Exploring a minibinder for gamma-glutamylcyclotransferase

The target is gamma-glutamylcyclotransferase from Mesorhizobium, with this sequence: MTETVLYFAYGSNMDIRQMTERCPGAEVVGTGYLPGHALCFPRMSVKRNCGVSSAEPLEGAEVWGAVYRLTAFDLALLDQKEGYQPGRNRNLNSYTRLPVTVTMNGVATEMQTYFAERQAGTFLPDTAYLRHIRDGARHHKLPDDYLARLEALASSQEA

The 93-residue minibinder starts as: SFFFGGDFADDDDFSPEASKRVMNESIDYLEYLAKKLGSKDLKDAAEELKRYRKKGVISPIAVLWYLQEVAKKNPEAAKELYEFIEELIAILA

A model of the two together, with the target as the first chain:
Amino acid sequence: MTETVLYFAYGSNMDIRQMTERCPGAEVVGTGYLPGHALCFPRMSVKRNCGVSSAEPLEGAEVWGAVYRLTAFDLALLDQKEGYQPGRNRNLNSYTRLPVTVTMNGVATEMQTYFAERQAGTFLPDTAYLRHIRDGARHHKLPDDYLARLEALASSQEA
Amino acid sequence: SFFFGGDFADDDDFSPEASKRVMNESIDYLEYLAKKLGSKDLKDAAEELKRYRKKGVISPIAVLWYLQEVAKKNPEAAKELYEFIEELIAILA
Repeated sequence: MTETVLYFAYGSNMDIRQMTERCPGAEVVGTGYLPGHALCFPRMSVKRNCGVSSAEPLEGAEVWGAVYRLTAFDLALLDQKEGYQPGRNRNLNSYTRLPVTVTMNGVATEMQTYFAERQAGTFLPDTAYLRHIRDGARHHKLPDDYLARLEALASSQEA
Repeated sequence: SFFFGGDFADDDDFSPEASKRVMNESIDYLEYLAKKLGSKDLKDAAEELKRYRKKGVISPIAVLWYLQEVAKKNPEAAKELYEFIEELIAILA
């Protein structure tokens, strides 16, 4: 093994226990944000029984997350867990891995992230799922205003 | 073409014996090709799989995807690796 890949996690993989279980070689290397994007929930997870996170273009918005360094085999493990098979028709995948530019400490940095493949219909996250994401974000010490936005969104789902 | 559009849902669809066989044969084949071709990259790939095997990581689907990536990065071994991947898929079928 001579190569590693940077991976931007903005969802439940910010939970380090979950991430280490999925990718035993993963190392946290920092935090950052994906400019021009906002969280969205374009597909359902049967296991979570709610809409699950992705990111969609939205000028002026940003999505914050943790940055991991992964081995090539960690990336293969993660692809499997995310329902992404490289080279397969996107319609058959749950998520697609794509290169993105994340701003880390003011520096534009190329890395990988996942975007959910949109399902037909309308989906909503639930409060517990959003608070799981917020707790991971808090652990990584993401900005207080971003944490407040996650909590506001989570609270809006309590009805 | 460099992928297999299989319907493998996850690693739990396969017996522990088949899963271990896929890991072990992949390591052995990478070592074989590494020696045959004088390839440091293929040797490093075999060593990486050995480290995960030592950690008890048994994921035949991840091995198949990993070998596809190794083949893309090593065109001198690509034909052999793609043919080997097809053999592994047959083991898992």

The site centers on a target helix bearing nonpolar A72, F73, A76 and L77 alongside polar D74, D79 and Q80. Around it lie the target's N-terminus, P24, T71 and the loop from G83 to R88.

All structures and binding changes described here are computed predictions, not observations. Each design makes replacements in the template, the best binder so far.

1. Binder K55 grazes target P24 and G25, W65 rests on target Q85 and P86, and Y66 on target A72 and F73. Good or bad for binding: K55L, W65Q and Y66V together? Prediction: Very bad. No reliable bound arrangement emerges. Losing two aromatic rings may remove too much contact surface, though no single replacement can be blamed.

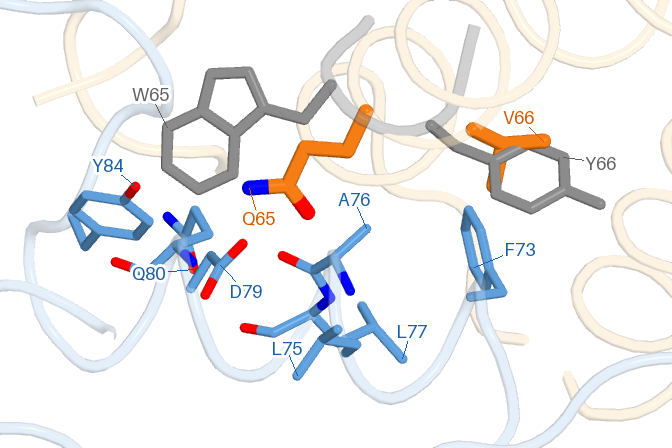
W65Q and Y66V overlaid on the template's pose, with old side chains gray, new ones orange, and target residues, including F73, A76 and Q80, blue. These views use one predicted model apiece and draw its polar contacts as dashes; some don't hold up in repeat predictions, and the text doesn't count them.

2. Binder W65, on helix 3, lies against target Q85 and P86. What is the expected binding outcome of W65F alone? Prediction: Probably much improved binding. Phenylalanine keeps both contacts and adds target A76, D79 and Q80, suggesting that the smaller ring fits better between helix and loop. Target T2 gains a hydrogen bond from binder R51 and loses contact with binder D44. This design becomes the template.

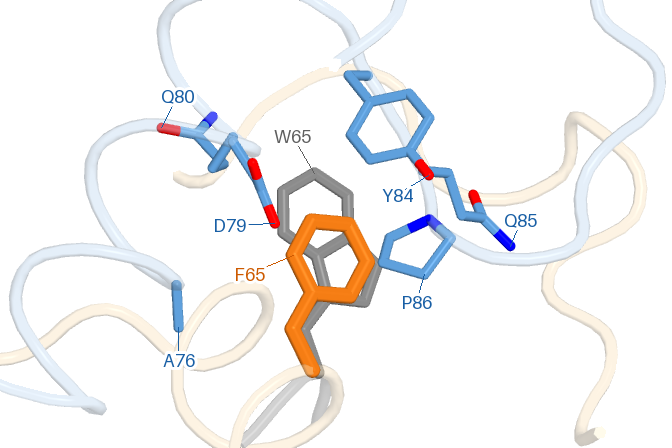
W65F among target A76, D79, Q80, Q85 and P86.

3. Binder V57, in a loop, leans on target L77. Would the binder bind better or worse after V57S? Prediction: Far worse, apparently. The binder cannot be placed with confidence. Small, polar serine probably covers the leucine poorly.

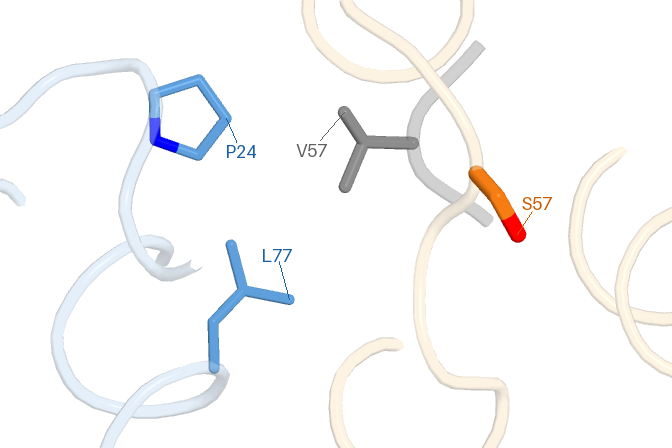
V57S beside target P24 and L77.

4. Binder Q68, on helix 3, just brushes target P86. What happens to binding in the Q68L variant? Prediction: It likely goes down. Leucine makes no lasting contact. This edge may suit a polar side chain, though so faint a contact explains little.

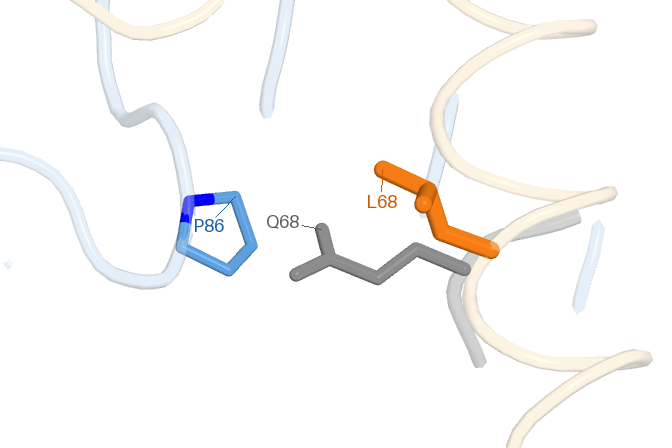
Q68L near target P86.

5. Binder G5 and A46 have no regular target partners, while Y66 meets target A72 and F73. Good or bad for binding: G5K, A46G and Y66F? Prediction: Very bad. No convincing complex forms. Glycine might loosen helix 2, or lysine might restrict the N-terminal loop, but the effects are not separated.

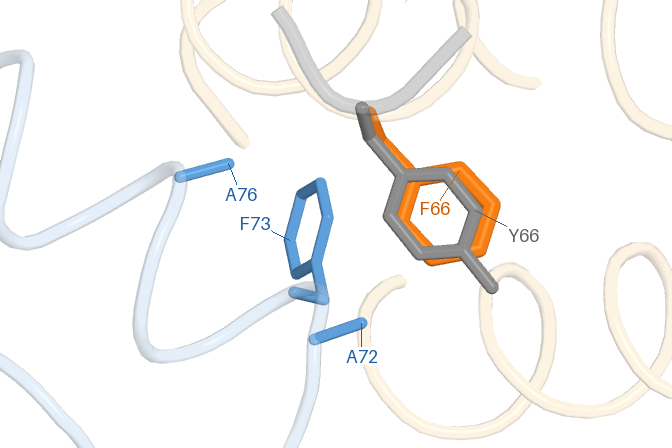
Y66F overlaid on the template's pose, near target A72, F73 and A76.

6. Binder Y52 contacts target P24, F73, D74 and L77 and hydrogen-bonds to target T71 and D74. Binder V63 and Y66 also touch target F73. What is the expected binding outcome of Y52W, V63W and Y66M? Prediction: Probably greatly diminished binding. The binder's placement becomes uncertain. Two tryptophans may crowd target F73, and the hydroxyl of binder Y52 is gone.

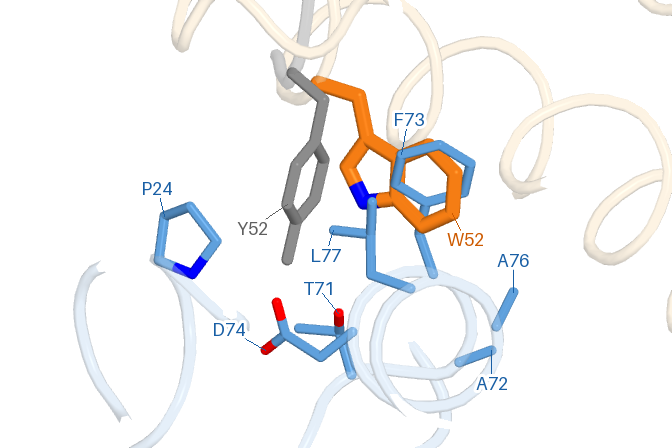
Y52W overlaid on the template's pose, near target T71, F73, D74 and L77.

7. Binder A62 nestles among target F73, A76 and L77, while binder M23 and D44 skim target F73 and M1, respectively. Would the binder bind better or worse after M23I, D44Y and A62Q? Prediction: Much worse. Binder I23 loses touch, Y44 hydrogen-bonds to target T2, and Q62 to the backbone of target E21. The binder shifts, and its E48 loses hydrogen bonds to the backbone of target A72 and F73. Glutamine may be too large for alanine's niche.

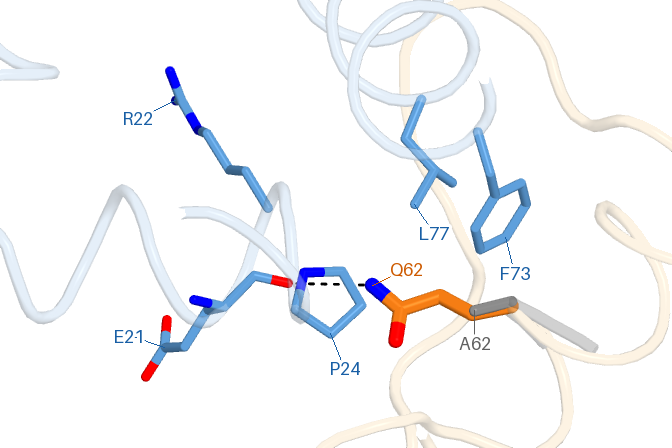
A62Q near target E21, P24 and L77, with the template overlaid on the new pose.

8. Binder V57 sits against target L77. What happens to binding in the V57P variant? Prediction: It likely drops sharply. No dependable complex is found. Proline is nonpolar too, but its ring may bend the loop out of shape.

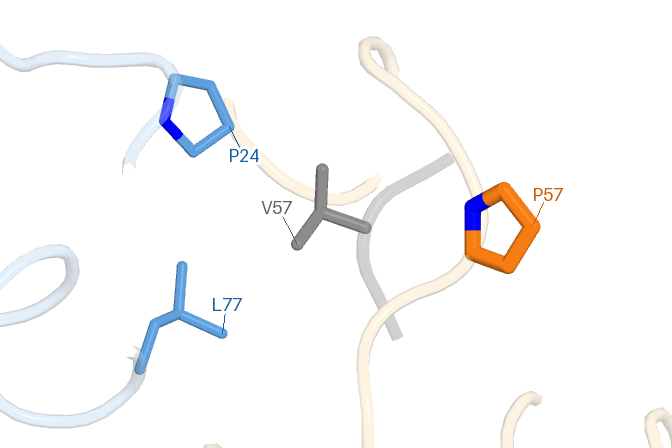
V57P beside target P24 and L77.

9. Binder D10 grazes target K47 and Q80, and F65 lies between the target's helix and loop. Binder E48 hydrogen-bonds to target T71 and the backbone of A72 and F73. Good or bad for binding: D10F, E48D and F65R? Prediction: Very bad. The binder finds no clear position. Aspartate may be too short for those bonds, and charged arginine may substitute poorly for a ring.

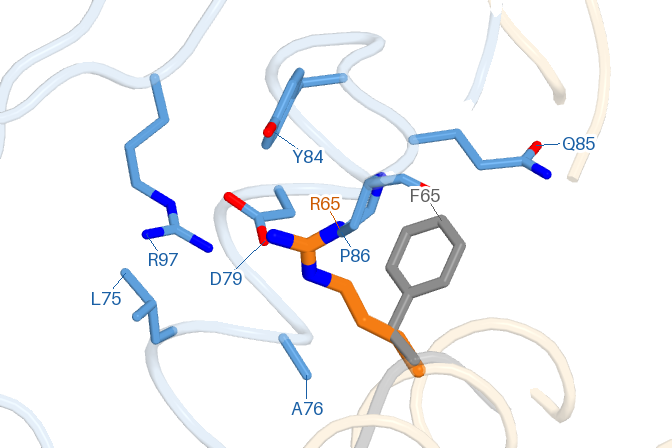
F65R overlaid on the template's pose, near target A76, D79 and Q85.

10. Binder F4 rests on target Q85, K55 brushes target P24, and F65 touches target A76, D79, Q80, Q85 and P86. What is the expected binding outcome of F4M, K55L and F65Y? Prediction: Probably unchanged binding. Tyrosine keeps the ring's contacts except target A76. Binder M4 and L55 touch only lightly, and R51 loses its hydrogen bond. Either six-membered ring seems acceptable at position 65, and the template stays.

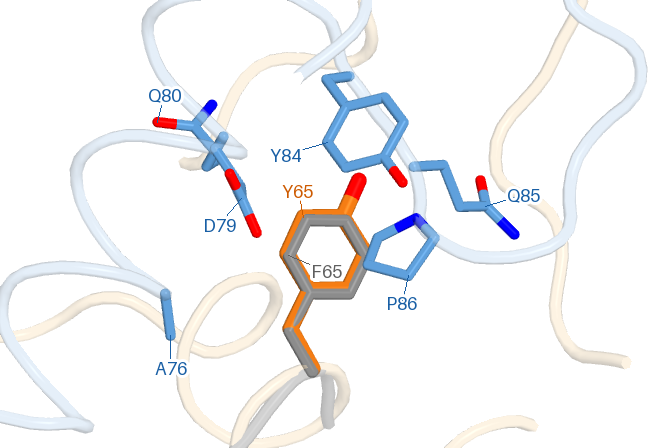
F65Y among target A76, D79, Q80, Q85 and P86.

11. Binder F3 and A9 skim target Q85 and Q80, respectively, and binder Y66 covers target A72 and F73. Would the binder bind better or worse after F3I, A9P and Y66F? Prediction: Better. Binder I3 settles against target R88, while binder P9 and F66 keep the earlier contacts. New backbone hydrogen bonds link binder F2 and F4 to target Q85, and binder G6 to target R88. A better-seated N-terminal loop may explain the gain, though no replacement is tested alone. All three enter the template.

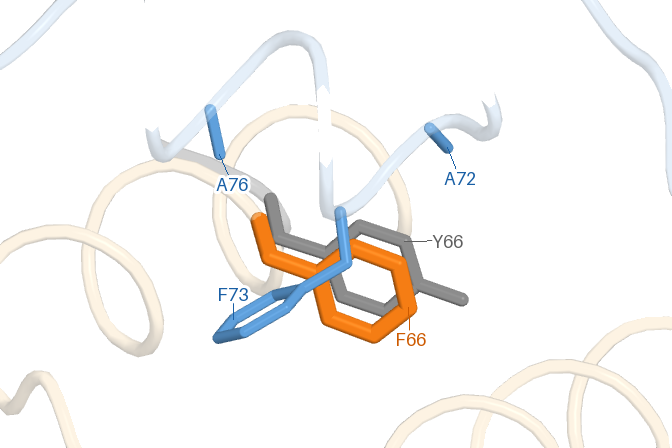
Y66F beside target A72, F73 and A76.

12. Binder F2 makes a backbone hydrogen bond to target Q85, A62 faces target F73, A76 and L77, and E69 grazes target P86. What happens to binding with F2K, A62Y and E69H? Prediction: It likely falls steeply. The binder docks differently: its K2 is disengaged, Y62 hydrogen-bonds to target D74, and H69 meets target F73. Tyrosine's bulk may force the rearrangement.

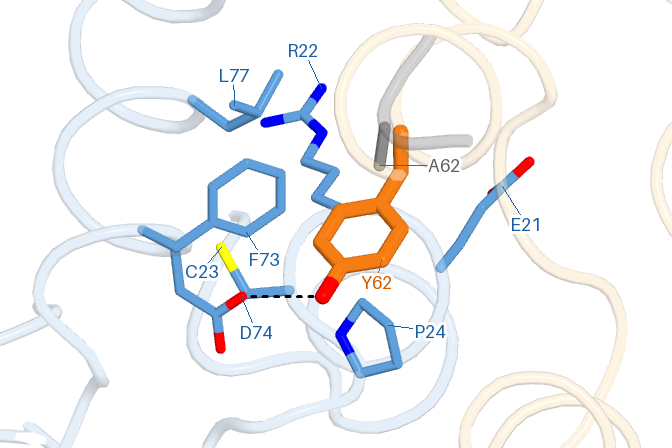
A62Y near target P24, F73, D74 and L77, with the template overlaid on the new pose.

13. Binder A62 touches target F73, A76 and L77. Good or bad for binding: A62V alone? Prediction: Very bad. No trustworthy placement results. Even modest nonpolar bulk seems to hold the helices apart, consistent with the glutamine and tyrosine designs.

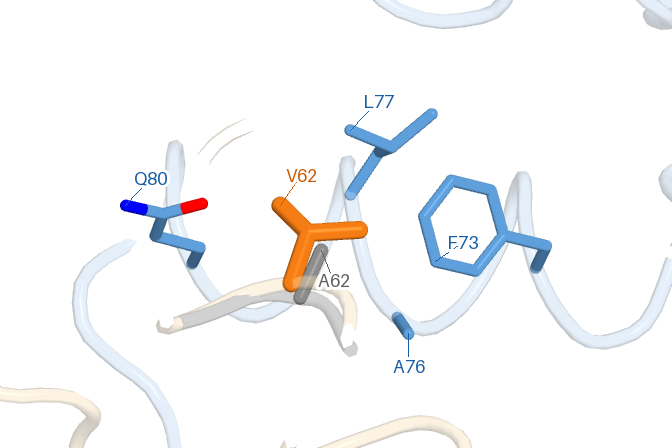
A62V overlaid on the template's pose, near target F73, A76, L77 and Q80.

14. Binder F4 makes backbone hydrogen bonds to target Q85 and R88, L49 touches target F73, and F65 meets target A76, D79, Q80 and Q85. What is the expected binding outcome of F4N, L49I and F65V? Prediction: Probably much weaker binding. Binder N4 and I49 disengage, V65 reaches only target A76, and binder F2, I3 and G6 lose their hold on the target loop. These losses probably add up.

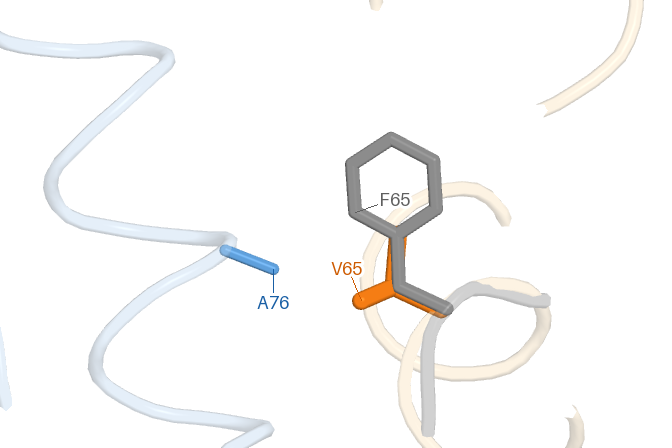
F65V near target A76, with the template overlaid on the new pose.

15. Binder K40, on helix 2, scarcely reaches target M1. Would the binder bind better or worse after K40M? Prediction: Neither, it should be similar. Methionine makes no persistent contact, so this position seems peripheral. The template stays.

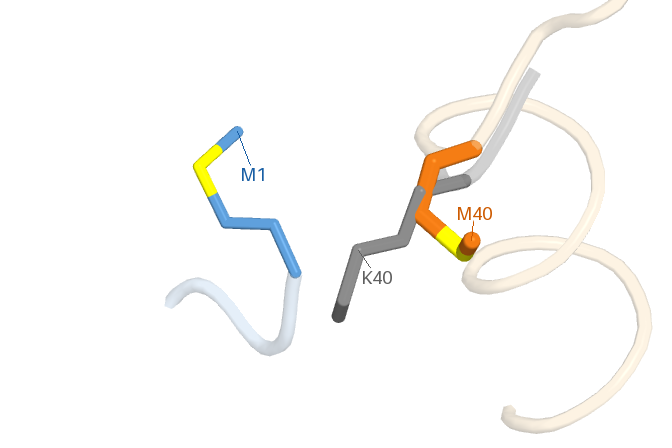
K40M near target M1.

The best design is design 11, which carries F3I, A9P, W65F and Y66F and is predicted to bind far better than the starting binder: SFIFGGDFPDDDDFSPEASKRVMNESIDYLEYLAKKLGSKDLKDAAEELKRYRKKGVISPIAVLFFLQEVAKKNPEAAKELYEFIEELIAILA

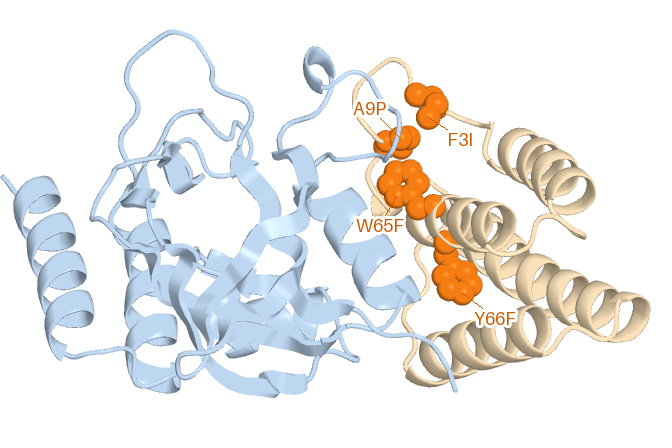
The final complex, with the target pale blue, the binder pale orange, and the replaced side chains as orange spheres.

The predictions favor nonpolar cover for target F73 and L77, supplied by binder L49, Y52, V57, A62, V63 and F66. Single replacements argue most directly for valine at binder position 57, tiny alanine at 62, and a compact aromatic ring at 65.

Around this core, the favored design keeps polar anchors: binder E48 and Y52 at the start of the target helix, binder D11 and S59 at target Q80, binder Q68 at target Q85, and a salt bridge from binder K73 to target E3. Its N-terminal loop holds target Q85 and R88 through backbone hydrogen bonds and the nonpolar side chains of binder I3 and F8.

The predictions discourage extra bulk at binder position 62, serine or proline at 57, and leucine at 68. Nonaromatic residues at 65 or 66 and changes to binder E48 or Y52 also look risky, though that evidence comes only from combined replacements.